Side-chain replacements in a minibinder against 5-hydroxyisourate hydrolase

The target is 5-hydroxyisourate hydrolase: MTSRITTHVLDTSTGRPAPGIPVSLQIRGDLDWEELGTGTTDADGRIPDLGPQDLPSGSYRLEFATETYFAAAGTPSFFPSVTVTFTVAEQEHYHVPLLISPFAYSTYRGS

The starting binder is: QIVISGPNPSGIPFTVAGSEKGLRKFVEELERLIKRMEEEPDYFPEEMLEMTKAIRDAIKEALQ

A model of the two together, with the target as the first chain:
């Protein structure tokens, strides 16, 4: 069973998946963001179990601790973290890949 | 910092962020990744290759 929200992180500077990135999944509450789940990317740059299967409609974000990842390799980087905010509506699966480099990133909604 | 957003040919939006220097290096990295994706179609879904190419092209246009 696949999580409703999934990600896949590739480090374009190495051309390989990016393991060991802490990730937080949050939903926008009335007053602030509320954490629904956390995980760390595995050897393939994925997180097998990230958050609950039953997700209400609303605004969500994924926060990737990318500076921690680059710092572990001794690599200077620009972004303290990368935050991807998106809307969840309907009962769909949301795949949110992230391509990272020390001074750039890109994300999109995949399938 | 430069931020680029737009749909790919499939209409799926993407976002790119980075410094100008960072994005120029990112393009070089994406060119190499695209070649690897074309060589490993069983590992890299066609959608990912398509999106990576669209992202590369959008950055190159923005930096021209």
């Amino acid at each position: 069973m696949t999580s409703r929200i999934t990600t896949h992180v590739l480090d374009t500077s190495t051309g390989r998946p990016a393991p060991g990135i802490p990730v937080s999944l949050q939903i926008r509450g009335d007053l602030d963001w509320e954490e629904l789940g956390t995980g760390t990317t595995d050897a393939d740059g994925r997180i097998p179990d990230l958050g609950p299967q039953d997700l209400p409609s609303g605004s969500y974000r994924l926060e990737f601790a990318t500076e921690t990842y680059f710092a572990a390799a001794g690599t200077p980087s620009f972004f303290p973290s990368v935050t991807v905010t998106f809307t969840v509506a309907e009962q769909e699966h949301y795949h949110v890949p992230l391509l990272i480099s020390p001074f750039a990133y890109s994300t999109y909604r995949g399938s | 910092q430069i931020v680029i957003s737009g749909p790919n040919p499939s209409g799926i939006p993407f976002t790119v962020a980075g410094s100008e220097k960072g994005l120029r290096k990112f393009v070089e990295e994406l060119e190499r990744l695209i070649k690897r994706m074309e060589e490993e179609p069983d590992y890299f879904p066609e959608e990912m290759l398509e999106m990576t190419k669209a992202i590369r092209d959008a950055i190159k246009e923005a930096l021209q």

Every structure and binding outcome here is computed, and nothing has been measured.

The first mutant pairs Q1->E with E29->A in the binder, and their predicted effect is to weaken binding. Position 1 only grazes target F78 and F79 either way. E29, on the first helix, hydrogen bonds to target T12 and S101, whereas alanine can only rest against T12. Losing those bonds is the likelier cause, and the starting design remains the running best.

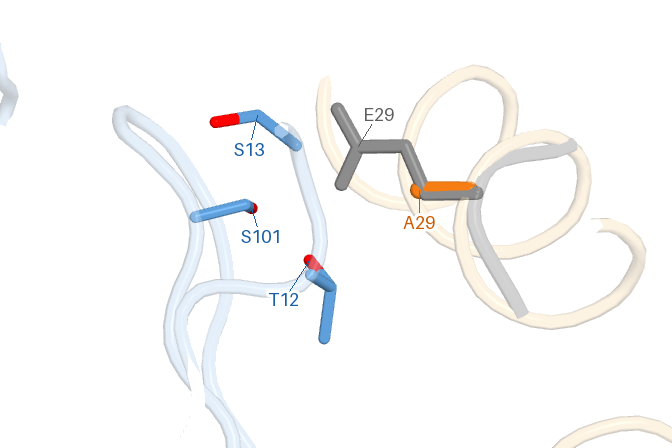
E29->A beside target T12, S13 and S101, with the old side chain gray, the new one orange and target residues blue. Throughout, dashed lines are the polar contacts of just the one model drawn; the discussion ignores those that don't recur across predictions.

F26->L and E29->N, placed in the running best, shift predicted binding very unfavorably. The binder's F26 ordinarily lies across target T12, L99, S101 and A104 through S106. The mutant cannot be placed reliably, so its contacts are unknown, but shrinking both this broad ring and its hydrogen-bonding neighbor plausibly removes too much support.

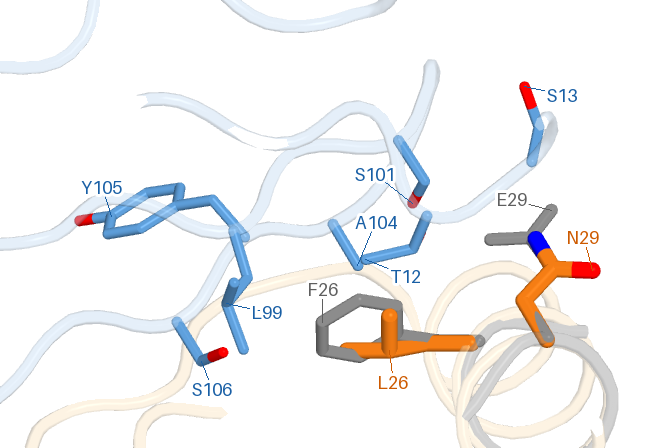
F26->L and E29->N with target T12, S13, L99, S101 and A104 through S106.

With E29->L and L33->D, modelled engagement of the target wanes sharply. Leucine 29 still fits against target T12 and S13 but cannot make glutamate's hydrogen bonds. Further along the helix, aspartate puts a charge where L33 brushed target L10 and T12, probably a poor setting for it. The binder's Y43 also loses its hydrogen bond to target D44.

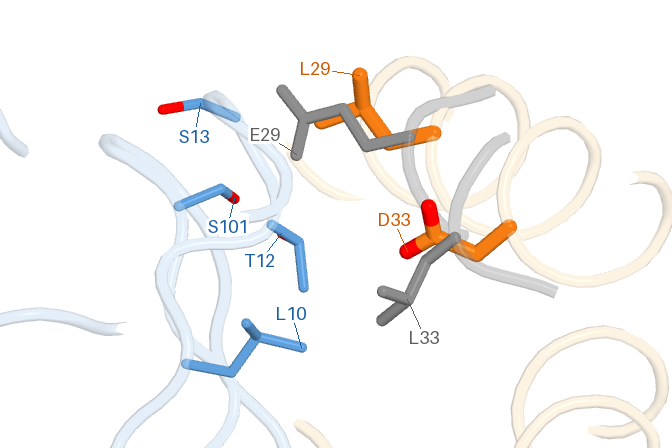
E29->L and L33->D with target L10, T12, S13 and S101.

Following F44->V and E47->D, predicted binding is essentially unaltered, and the running best stands. Valine gives up the binder loop's light touch on target L10. On the second helix, aspartate no longer leans on target G110 but preserves E47's hydrogen bonding to S111, backbone included. A shorter acid apparently does enough here.

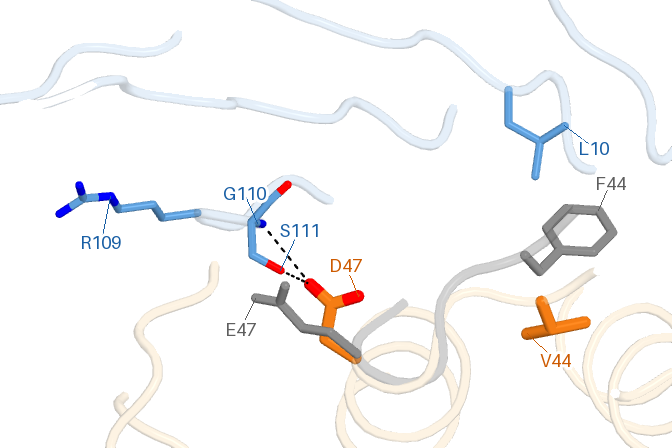
E47->D and F44->V with target L10 and R109 through S111.

After G18->F and M51->F, the binder shows a large loss in predicted affinity. G18 lies on the binder's second strand, close to target F79, F103 and A104, while flexible M51 fits against target Y108. Either rigid ring might crowd the interface, but no dependable complex emerges to show which.

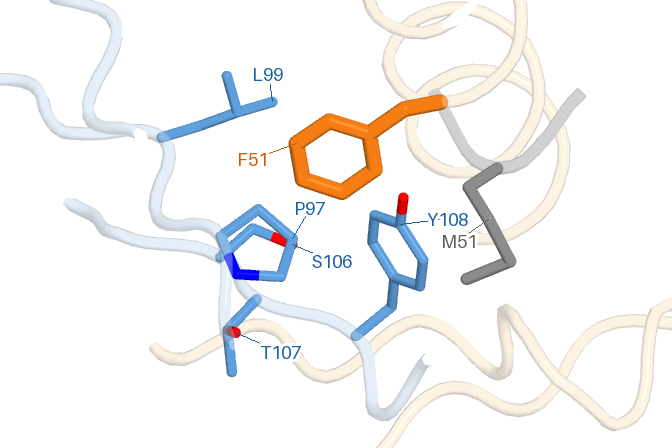
M51->F with target P97, L99 and S106 through Y108.

Applying T15->V and F26->Q yields what is expected to be a looser binder. Valine keeps the strand's backbone pairing with target T107, but T15's bond to target S106 disappears. Glutamine hydrogen bonds to target T12 and touches A104, yet leaves most of F26's patch uncovered, and the binder's E29 lets go of target S101. The new polar contact seems a poor trade for the ring.

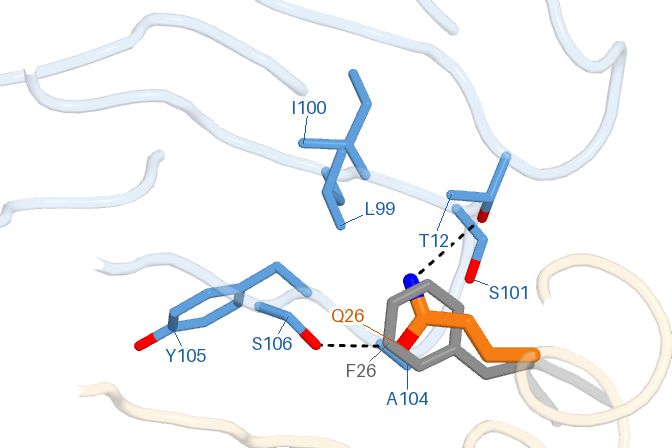
F26->Q with target T12, L99 through S101 and A104 through S106.

What A17->S and G22->K do to computed binding is weaken it greatly. The binder's A17 pairs its backbone with target Y105 and rests against that residue, while G22 on the first helix sits near target F103 and A104. Serine adds polarity beside a ring, and lysine adds bulk and charge where there was no side chain. Either could hurt, and the mutant's placement is too uncertain to say more.

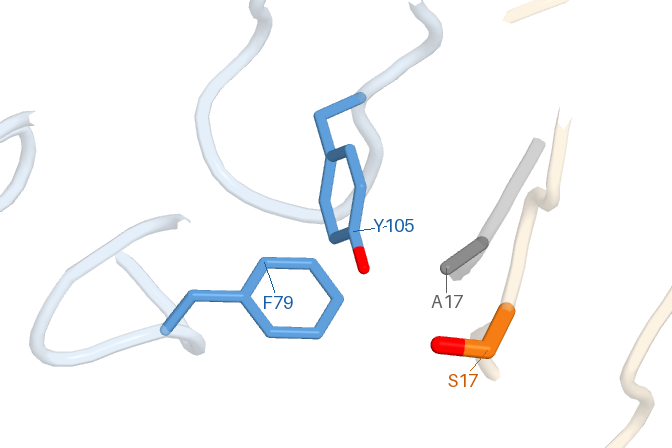
A17->S with target F79 and Y105.

I12->V and L33->P, introduced into the running best, move predicted binding far in the unfavorable direction. The shorter valine on the binder strand hardly reaches target R109. Proline stays near target T12, but it lacks the backbone NH a helix needs, so distortion is a reasonable suspicion. Consistent with that, the binder's E29 loses its bond to target S101 while R32 gains one to the backbone of target S13.

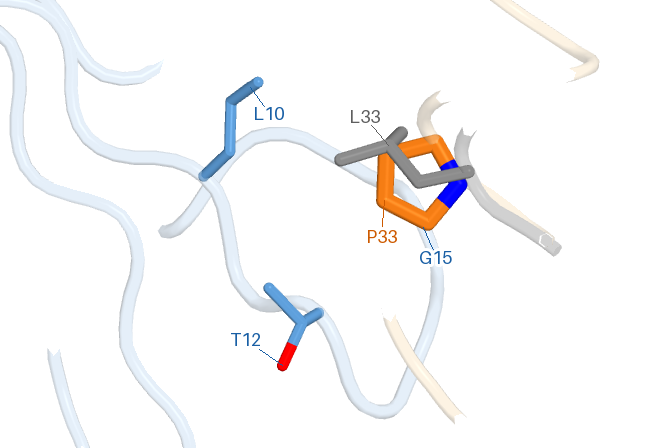
L33->P with target L10, T12 and G15.

Predicted engagement by the F14->A, E29->H mutant falls off. Alanine removes the ring that the binder strand lays against target Y108. Histidine occupies E29's place by target T12 and S13 without reproducing its hydrogen bonds to T12 and S101. Both replacements give something up, so the blame cannot be divided.

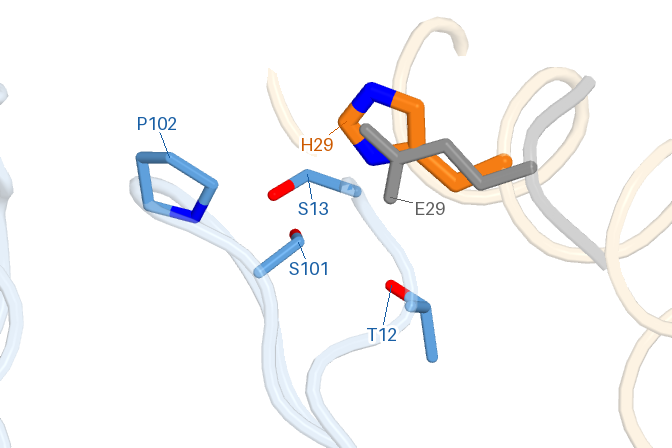
E29->H with target T12, S13, S101 and P102.

Following A17->V and K21->F, predicted binding is enhanced, and this mutant becomes the running best. Valine retains the backbone pairing and contact with target Y105 and now also reaches target F79, although the binder's S19 loses its backbone bond to target F103. Position 21 has no consistent target contact before or after. Valine suits both a strand and aromatic neighbors, making it the likelier contributor, though it is not tested alone.

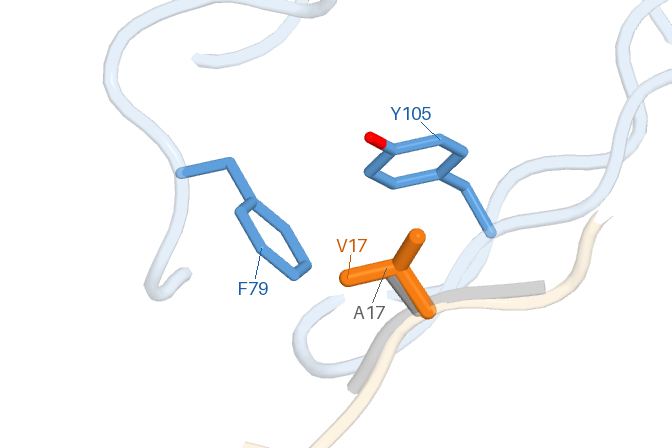
A17->V with target F79 and Y105.

After F26->W and E47->W, modelled affinity drops far below that of the new running best. The binder's W26 covers the phenylalanine's patch, reaches target L99 and hydrogen bonds to target T12. W47 trades the hydrogen bond to target S111 for contact with target H95, P97 and Y108. The binder's V16 and Y43 lose their holds on target S106 and D44, suggesting that the extra bulk disturbs the surrounding fit.

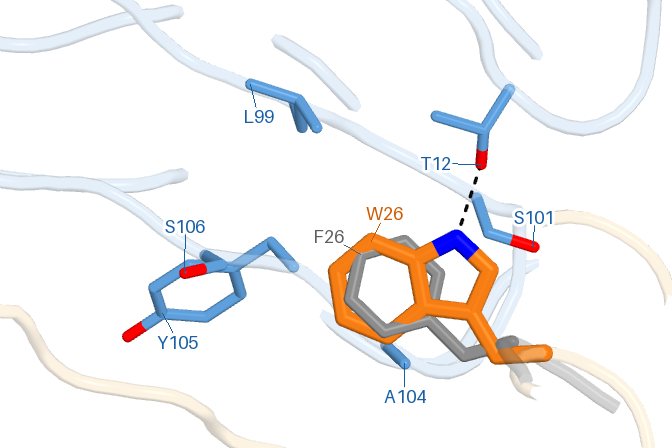
F26->W with target T12, L99, S101 and A104 through S106.

L23->R with E47->R gives a looser predicted binder. Position 23 merely skims target A104 with either side chain. R47 lies along target G110 and S111 and bonds to the backbone of R109, but the hydrogen bond to S111 is gone. Since aspartate kept that bond and was tolerated, this end of the target may prefer an acid.

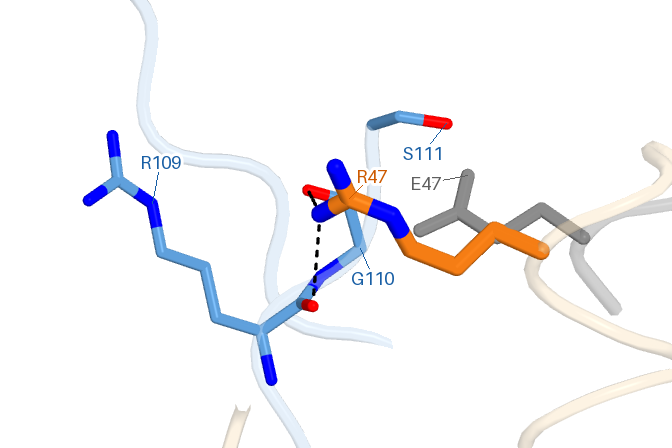
E47->R with target R109, G110 and S111.

The computed effect of V16->I and L30->V is to leave binding about as it is, so neither is carried forward. Isoleucine meets target S106 just as valine does, with similar branched, nonpolar chemistry. The binder's L30 has only marginal contact with target T12 and L99, so shortening it probably sacrifices little.

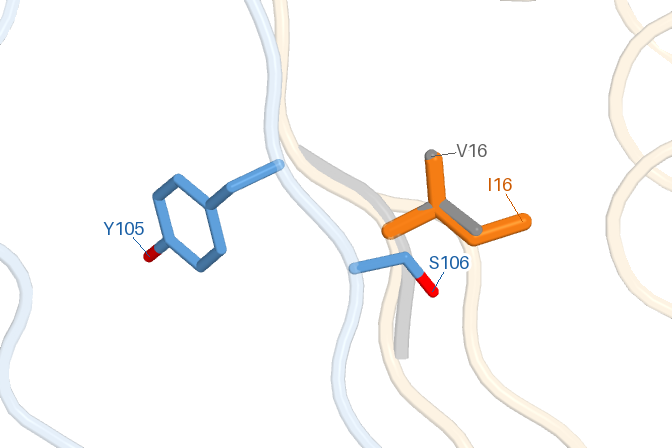
V16->I with target Y105 and S106.

Q1->Y and G22->W, put into the running best, shift modelled binding strongly for the worse. Tyrosine turns the binder's faint contact with target F78 and F79 into a fuller one, and tryptophan settles against target F103. These added contacts do not explain the loss. Still, lysine at 22 also accompanied a large loss, so that position may need to stay small.

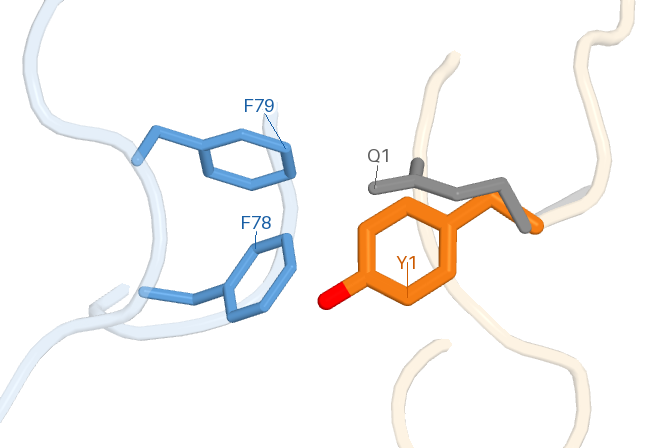
Q1->Y with target F78 and F79.

Engagement by the L23->I, E47->F mutant is predicted to wane. Isoleucine keeps the same slight contact with target A104. Phenylalanine spreads over target Y108, G110 and S111, but its side chain cannot hydrogen bond to S111. As with tryptophan and arginine at binder position 47, other contacts seem not to compensate for that bond.

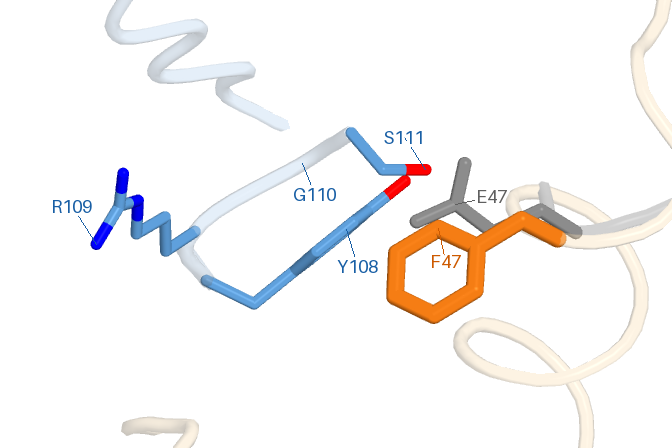
E47->F with target Y108 through S111.

Following M48->E and I55->A, computed binding improves, and this mutant takes over as the running best. M48, on the second helix, rested against target L10, whereas glutamate hydrogen bonds to target H8 and forms a salt bridge with target R46. Alanine 55 largely withdraws from target S106, and the binder's P13 gains a backbone bond to target R109. The complementary charge is an attractive explanation, though the smaller residue at 55 may also help the binder settle.

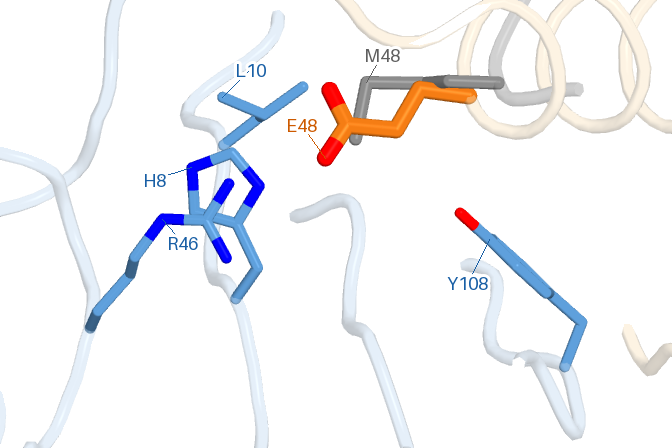
M48->E with target H8, L10, R46 and Y108.

After V16->S and R36->W, the binder is expected to lose much affinity relative to that running best. Serine hydrogen bonds to target S106 but takes a nonpolar, strand-favoring residue out of the binder. Tryptophan lies along target G15, R16 and P17, ending R36's closeness to the like-charged R16 but forfeiting its hydrogen bond to the G15 backbone. The lost bond or a less stable strand could outweigh the gains.

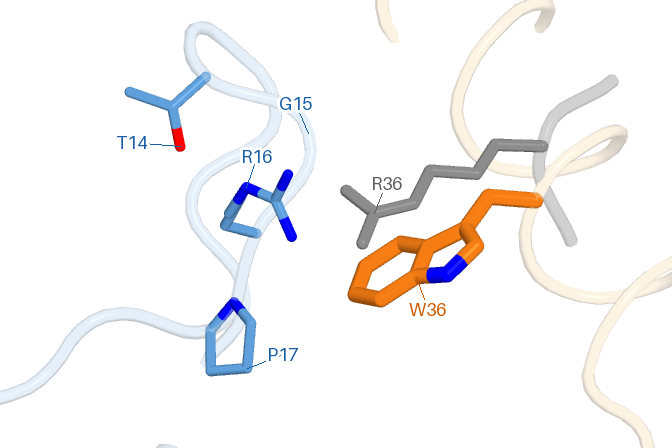
R36->W with target T14 through P17.

V16->S together with F26->Y yields a much looser binder in the prediction. Both new hydroxyl-bearing residues hydrogen bond to target S106. Meanwhile the binder strand loses P13's backbone bond to target R109, F14's contact with target Y108 and T15's bond to target S106. The added polarity appears to unsettle the strand, and because both V16->S mutants fare badly, tyrosine cannot be singled out.

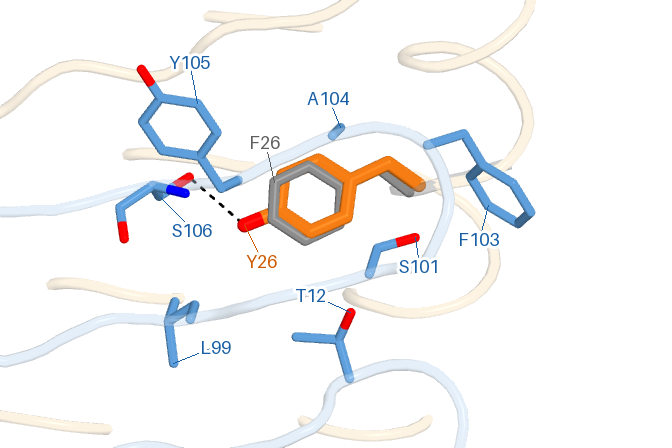
F26->Y with target T12, L99, S101 and F103 through S106.

The best design overall carries A17->V, K21->F, M48->E and I55->A. It is predicted to bind far better than the start, with a confidently modelled interface: QIVISGPNPSGIPFTVVGSEFGLRKFVEELERLIKRMEEEPDYFPEEELEMTKAARDAIKEALQ

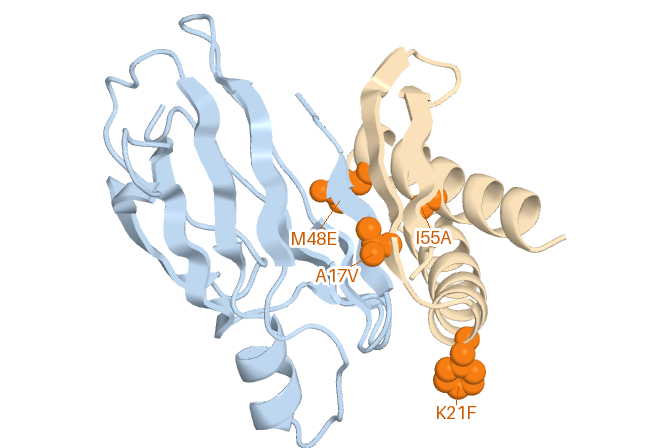
The final complex, with the target pale blue, the binder pale orange and side chains that differ from the start as orange spheres.

For this target, the predictions favor a binder strand whose backbone pairs with target Y105, T107 and R109 through binder positions 17, 15 and 13. Along it they favor valine at 17 against target F79 and Y105, valine or isoleucine at 16, threonine at 15, and nonpolar I12 and F14 against target Y108.

On the binder's first helix, they favor phenylalanine at 26 over target T12, S101 and A104 through S106, glutamate at 29 bonding to target T12 and S101, and retaining L33 and R36 by target G15. On the second, they favor an acid at 47 for target S111, glutamate at 48 for target H8 and R46, and M51 against target Y108, with alanine sufficient at 55.

The predictions argue against bulk at binder positions 18 and 22, serine at 16, aspartate or proline at 33, aromatic or basic residues at 47, and giving up F26 or E29. Every replacement was tested with a partner, so these preferences are inferences, firmest where several mutants agree.